# Minibinder variants against ribosome hibernation promoting factor

The target was ribosome hibernation promoting factor from Gammaproteobacteria.

Target sequence: MDLIITGQHIDISDAIKQYIEEKVQRVASHSEPIVSAHVVLHVEKSNNDAEITVTLSGAQIHARAQASDMYGAIDAMTEKLDAQLRKHKDRGVHHHQKDGGIKRILEES

Starting minibinder: MISIEKAVNKYFDLFEIALREYKDDPEILEIFIKLVRNVLDIVYDYRDEVEEIDPDSEEYRRLSSLLQSLKKYQRKLYKALDKNQ

Nothing was measured experimentally: all structures and binding effects are computational predictions.

## 1. p.Tyr78Arg

Tyr78, in the binder's third helix, rested against target Ala15, Gln18, Tyr19 and Tyr71. Modeling suggested that, upon p.Tyr78Arg, the binder retained about the same affinity, and the starting design was kept.

Of those partners, arginine held only Tyr71. Elsewhere, binder Arg37 lost its salt bridge to target Glu22, while binder Gln74 gained a hydrogen bond to target Lys23. Such gains may have offset the losses.

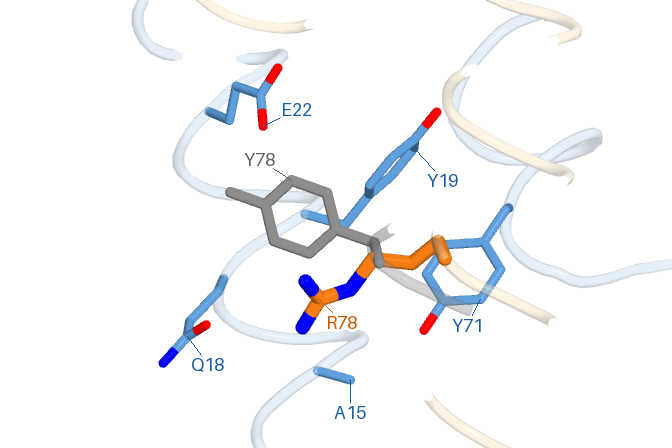
Close-up of p.Tyr78Arg with target Ala15, Gln18, Tyr19, Glu22 and Tyr71, showing the old side chain in gray, the new one in orange and target residues in blue. Here and below, any dashes link polar atoms that lie close in one sampled model; the discussion ignores those that don't recur across predictions.

## 2. p.Asp41Asn

Asp41, in the binder's second helix, formed a salt bridge with target Arg26. Introduced into the starting design, p.Asp41Asn produced a predicted loss in binding and was dropped.

Asparagine only grazed Arg26. Because it is nearly the size of aspartate but neutral, the missing negative charge was the likely cause.

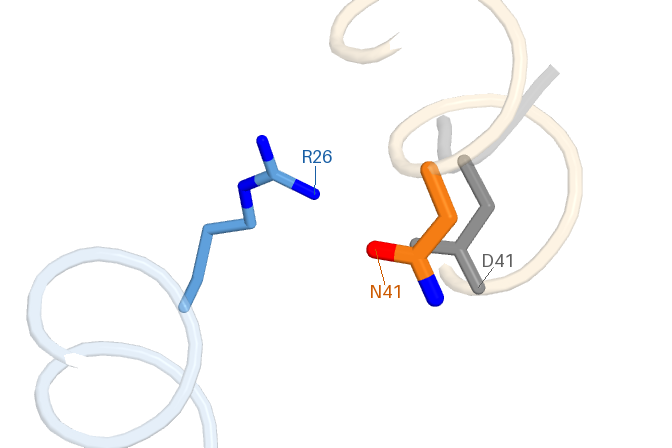
Close-up of p.Asp41Asn with target Arg26.

## 3. p.Tyr46Arg

Tyr46, also in the binder's second helix, had no lasting contact with the target. With p.Tyr46Arg in place, the target was predicted to be engaged about as well as before, and tyrosine stayed.

Arginine found no steady partner either, which probably explains why so different a side chain mattered so little.

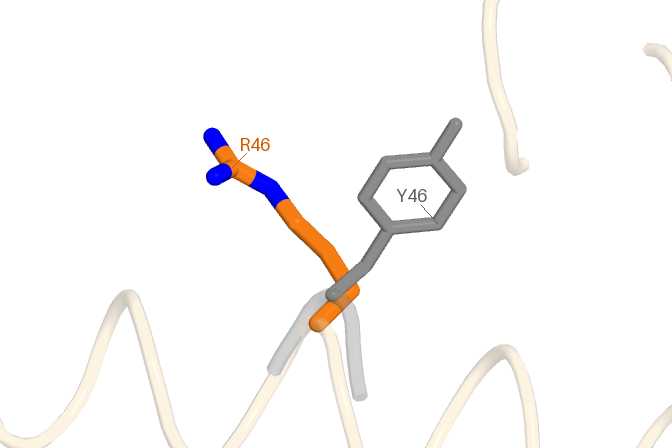
Close-up of p.Tyr46Arg, with no target residue near enough to be drawn.

## 4. p.Tyr78Phe

This mutation removed just the hydroxyl from binder Tyr78, the ring lying against target Ala15, Gln18, Tyr19 and Tyr71. In the calculations, p.Tyr78Phe appeared to boost binding, and the variant became the best design so far.

Phenylalanine preserved all those contacts and also reached target Glu22. The hydroxyl had made no evident hydrogen bond to the target, so a fully nonpolar ring may have settled in more easily, with no polar group to strip of water.

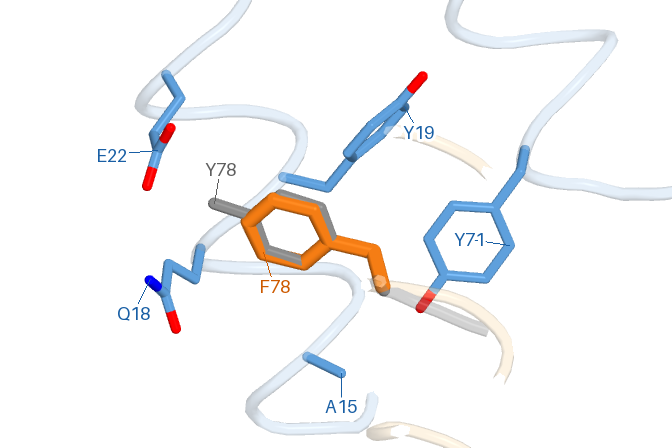
Close-up of p.Tyr78Phe with target Ala15, Gln18, Tyr19, Glu22 and Tyr71.

## 5. p.Gln74Glu

Gln74, in the binder's third helix, leaned on target Tyr19 and hydrogen-bonded to target Glu22. With p.Gln74Glu, the binder was predicted to rank far below the best design so far, and the mutation was discarded.

Glutamate formed a salt bridge with target Arg26, but lost the Tyr19 contact and set a negative charge beside Glu22. Binder Leu40 also came to touch Arg26. In this setting, the lost contacts and the repulsion may have outweighed the gains.

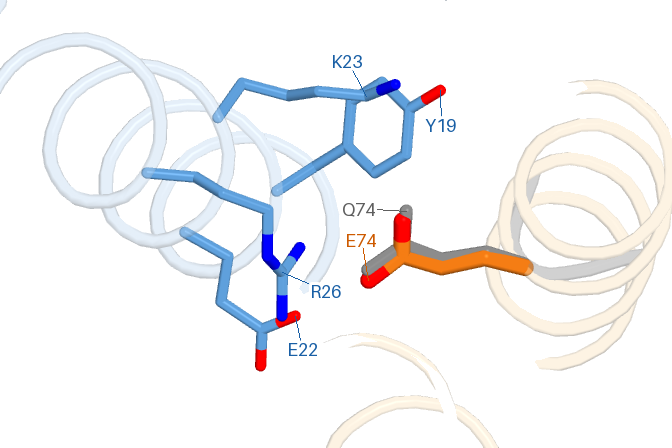
Close-up of p.Gln74Glu with target Tyr19, Glu22, Lys23 and Arg26.

## 6. p.Asp48Val

Asp48, in the binder's second helix, had no consistent target partner. In terms of predicted binding, p.Asp48Val was an improvement, and it joined Phe78 in the best design so far.

Valine nestled against target His30. Binder Leu40 gained contact with target Arg26, and binder Tyr44 now touched and hydrogen-bonded to target Asp82, although binder Arg75 lost a salt bridge to target Asp69. Replacing an unpaired charge with a small hydrophobic group probably let this helix sit more closely on the target.

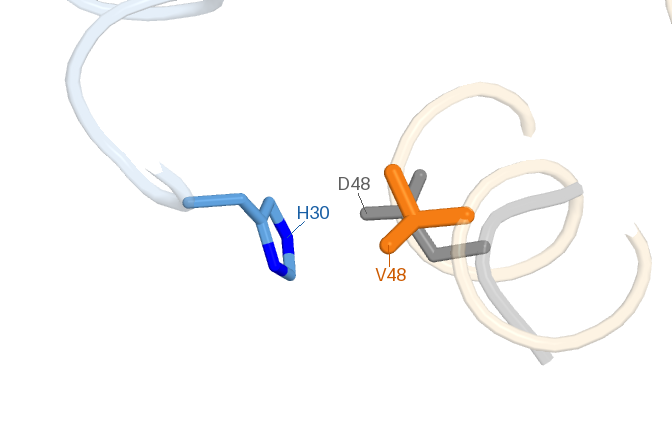
Close-up of p.Asp48Val with target His30, the old binder overlaid on the new pose.

## 7. p.Gln74Tyr

Binder Gln74 now touched target Tyr19 and hydrogen-bonded to both Glu22 and Lys23. Modeling suggested that, upon p.Gln74Tyr, the binder lost a great deal of affinity, so glutamine stayed.

No reliable bound arrangement emerged, leaving no contacts to interpret. A bulky, rigid ring may have been hard to accommodate among these side chains.

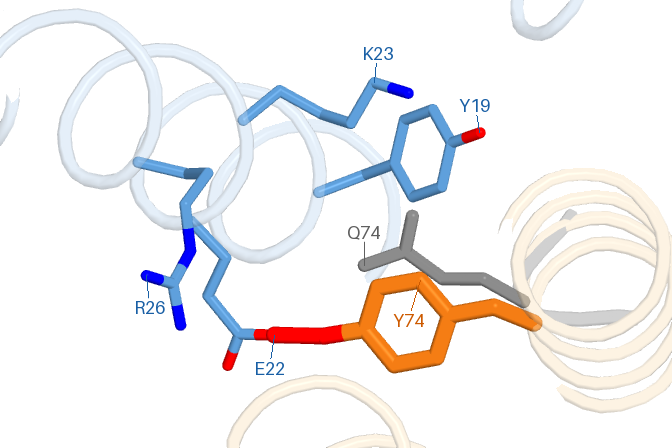
Close-up of p.Gln74Tyr with target Tyr19, Glu22, Lys23 and Arg26.

## 8. p.Arg75Trp

Arg75, in the binder's third helix, lay along target Tyr71 and formed a salt bridge with target Asp75. Introduced into the best design so far, p.Arg75Trp produced a large predicted loss in binding and was not kept.

Tryptophan touched target Tyr19, Tyr71, Gly72 and Asp75, hydrogen-bonding to Tyr19 and Asp75. However, the salt bridge was gone, and binder Leu40, Tyr44 and Asp45 lost contacts with target Arg26, Asp82 and His30, respectively. The large ring seemed to gain local contacts at the second helix's expense.

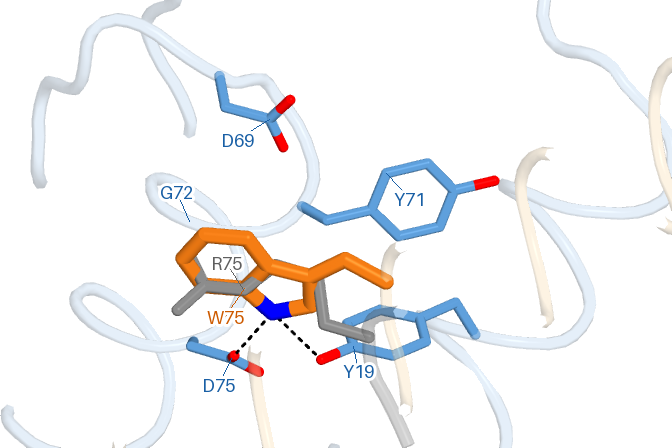
Close-up of p.Arg75Trp with target Tyr19, Asp69, Tyr71, Gly72 and Asp75.

## 9. p.Ile33Tyr

Ile33, in the binder's second helix, only brushed target Gln18 and Glu22. With p.Ile33Tyr in place, the target was predicted to be engaged far worse than by the best design so far, and isoleucine was retained.

Tyrosine pressed against Glu22 and hydrogen-bonded to it, but the binder moved on the target. Binder Leu40 and Tyr44 left target Arg26, and binder Asp45 lost its hydrogen bond to target His30. The added bulk probably levered the helix out of place.

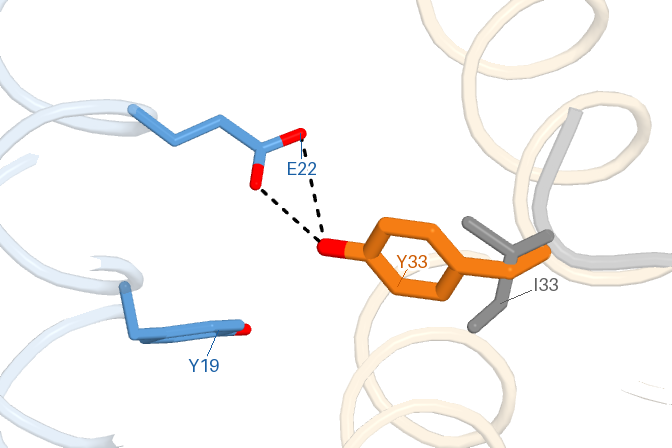
Close-up of p.Ile33Tyr with target Tyr19 and Glu22, the old binder overlaid on the new pose.

## 10. p.Leu40Gln

Leu40, in the binder's second helix, rested on target Arg26. In the calculations, p.Leu40Gln appeared to compromise binding severely, and it was set aside.

Glutamine still touched Arg26 and added a hydrogen bond to it. Yet binder Arg37 and Tyr44 no longer lay against target Glu22 and Arg26, respectively, and the bond from binder Asp45 to target His30 disappeared. Leucine's nonpolar surface may have supported the surrounding contacts in a way an amide could not.

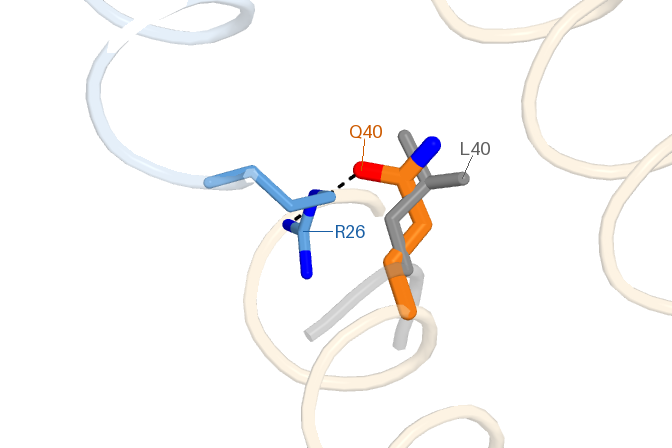
Close-up of p.Leu40Gln with target Arg26.

## 11. p.Lys71Gly

Lys71, in the binder's third helix, formed a salt bridge with target Glu79. With p.Lys71Gly, the binder was predicted to rank alongside the best design so far, which remained unchanged.

Glycine gave up the bridge and made only faint contact with target Tyr19, while binder Arg75 gained contact with that same tyrosine. The bridge apparently contributed little, or the new contact made up for it.

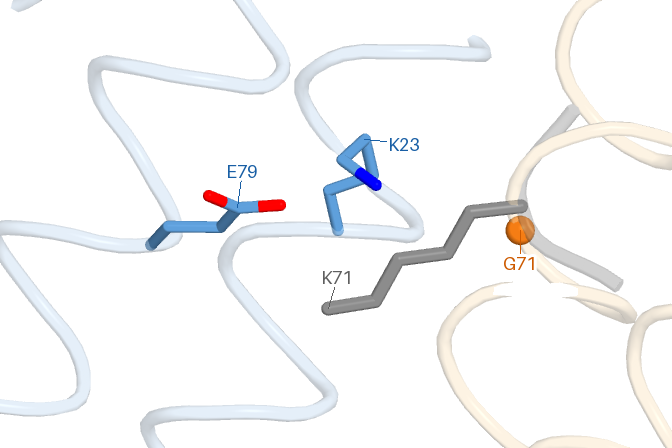
Close-up of p.Lys71Gly with target Lys23 and Glu79.

## 12. p.Asp82Gln

The binder's Asp82, in its third helix, hydrogen-bonded to target Ser13 and Tyr71 and sat against Ala15 and Tyr71. In terms of predicted binding, p.Asp82Gln was a large step backward and was not carried forward.

Glutamine kept the bond to Tyr71 and touched Ser13 and Ala15, but no longer hydrogen-bonded to Ser13. Binder Leu40, Val48 and Gln74 also lost interactions with target Arg26, His30 and Glu22, respectively. A short carboxylate probably matched these hydroxyls better than a longer, neutral amide did.

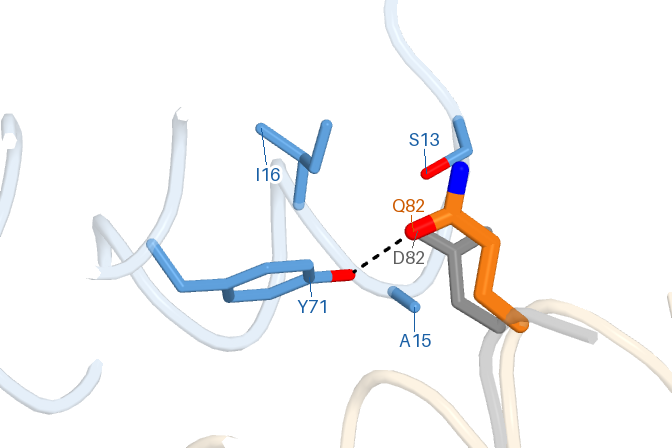
Close-up of p.Asp82Gln with target Ser13, Ala15, Ile16 and Tyr71.

## 13. p.Arg37Tyr

Arg37, in the binder's second helix, lay against target Glu22 and formed a salt bridge with it. Modeling suggested that, upon p.Arg37Tyr, the binder lost much of its affinity, and the variant was discarded.

Tyrosine touched target Glu22 and Arg26, with a backbone hydrogen bond to Arg26, but could form no salt bridge. Further along the helix, Tyr44 parted from target Asp82 and Val48 from target His30. The ring may have disturbed how the helix was seated.

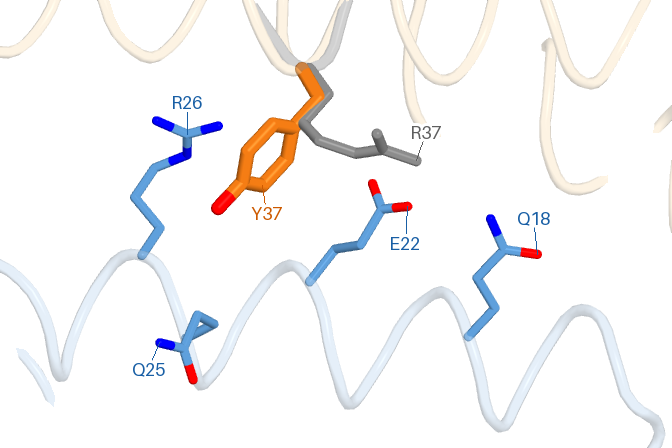
Close-up of p.Arg37Tyr with target Gln18, Glu22, Gln25 and Arg26.

## 14. p.Arg37Asp

This mutation reversed the charge of binder Arg37, the salt-bridge partner of target Glu22. Introduced into the best design so far, p.Arg37Asp produced no net change in predicted binding, and arginine was kept.

Aspartate sat against the like-charged Glu22, but made a salt bridge and a backbone hydrogen bond with target Arg26. Binder Arg75 also regained its bridge to target Asp69. With opposite charges neighboring each other on the target, position 37 could apparently trade one partner for the other.

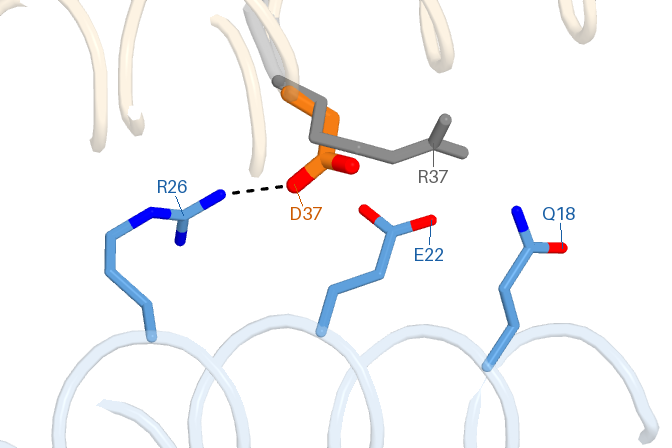
Close-up of p.Arg37Asp with target Gln18, Glu22 and Arg26.

## 15. p.Phe78Met

Binder Phe78 was in contact with target Ala15, Gln18, Tyr19, Glu22 and Tyr71. With p.Phe78Met in place, the target was predicted to be engaged far worse than before, so phenylalanine stayed.

The modeling could not place this variant on the target with confidence. Hydrophobicity alone was apparently insufficient, and the flat ring's shape may have mattered. However, arginine had earlier matched tyrosine here without an aromatic ring, so the size of methionine's penalty remained unexplained.

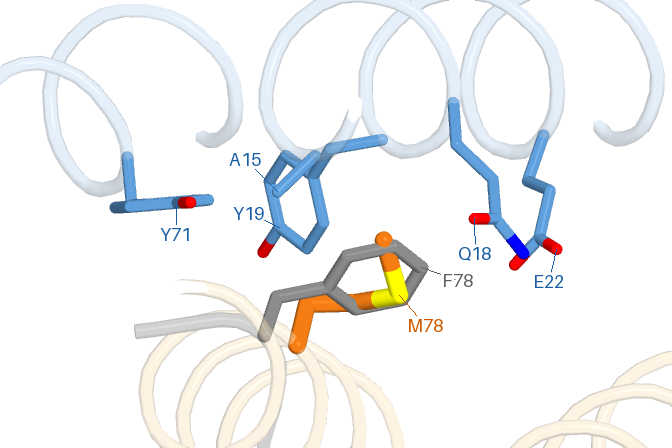
Close-up of p.Phe78Met with target Ala15, Gln18, Tyr19, Glu22 and Tyr71.

## 16. p.Tyr44Ser

Tyr44, in the binder's second helix, spanned target Arg26, His30 and Asp82 and hydrogen-bonded to the last. In the calculations, p.Tyr44Ser appeared to compromise binding, and it was dropped.

Serine made only a hydrogen bond to His30, while binder Arg75 recovered its bridge to target Asp69. Serine retains a hydroxyl, but it probably lacked the reach and surface to replace the ring.

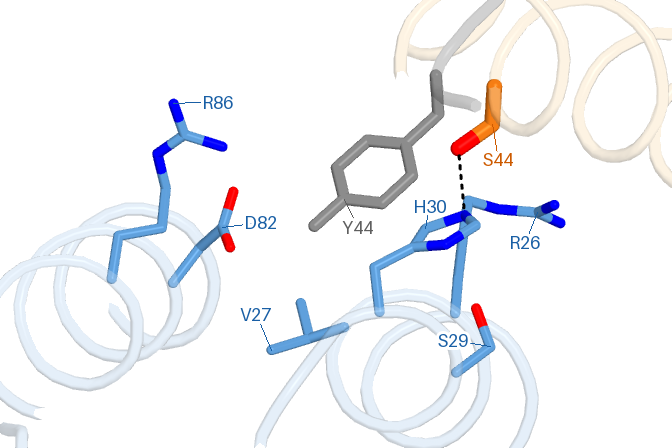
Close-up of p.Tyr44Ser with target Arg26, Val27, Ser29, His30, Asp82 and Arg86.

## 17. p.Lys71Pro

This variant placed proline in the binder's third helix, where Lys71 paired with target Glu79. With p.Lys71Pro, the binder was predicted to rank far below the best design so far, and lysine was retained.

Proline only skimmed target Tyr19 and Lys23, and binder Arg75 gained contact with Tyr19. Glycine had given similar contacts without penalty, so the lost bridge did not explain the result. More likely, proline strained the helix, since its backbone is constrained and lacks an amide hydrogen.

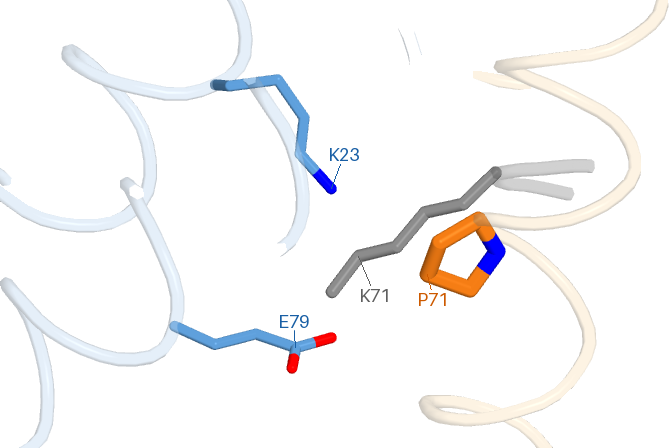
Close-up of p.Lys71Pro with target Lys23 and Glu79.

## 18. p.Gln74Glu

The mutation from variant 5 was now made in a binder carrying Val48, where Gln74 touched target Tyr19 and hydrogen-bonded to Glu22 and Lys23. In terms of predicted binding, p.Gln74Glu was neither a gain nor a loss, and glutamine stayed.

Glutamate again lay near Glu22, but this time it kept the Tyr19 contact and formed salt bridges with both target Lys23 and Arg26. These may have balanced the repulsion. The two backgrounds differed only at position 48, suggesting that a distant residue could alter how this mutation was received.

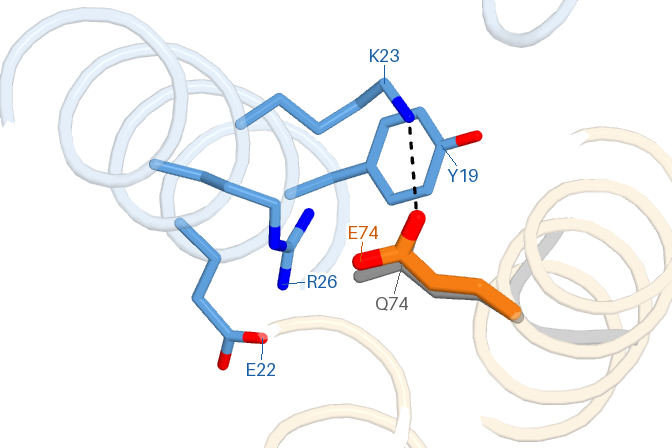
Close-up of p.Gln74Glu with target Tyr19, Glu22, Lys23 and Arg26.

## The final design and what the predictions favored

The best design overall carried p.Tyr78Phe and p.Asp48Val. Its interface was modeled confidently, and it was predicted to bind far better than the starting design.

Final minibinder: MISIEKAVNKYFDLFEIALREYKDDPEILEIFIKLVRNVLDIVYDYRVEVEEIDPDSEEYRRLSSLLQSLKKYQRKLFKALDKNQ

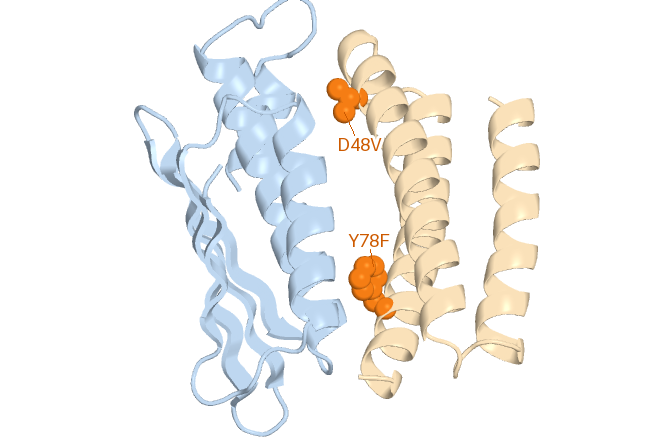
The whole final complex, with the target in pale blue, the binder in pale orange and the side chains that differ from the start as orange spheres.

On the binder's third helix, the predictions favored phenylalanine at 78, against target Ala15, Gln18, Tyr19, Glu22 and Tyr71. They also favored aspartate at 82 for the hydroxyls of target Ser13 and Tyr71, and arginine at 75 for target Asp75. Glutamine suited position 74, between target Glu22 and Lys23, whereas glutamate was tolerated only alongside Val48.

On the second helix, they favored a negative charge at 41 and nonpolar leucine at 40, both facing target Arg26. Tyrosine at 44 spanned target Arg26, His30 and Asp82, and small, hydrophobic valine at 48 met His30. Position 37 accepted either arginine or aspartate. Binder Arg47 and Glu51 formed salt bridges with target Asp82 and Arg86, respectively, but were never varied.

Binder Tyr46 and Lys71 appeared replaceable, though proline at 71 was strongly disfavored. The predictions also argued against large aromatics at 33, 37, 74 and 75, methionine at 78, serine at 44, and amides at 40, 41 and 82. Above all, they favored keeping both helices seated together, since a new local contact seldom made up for contacts lost elsewhere.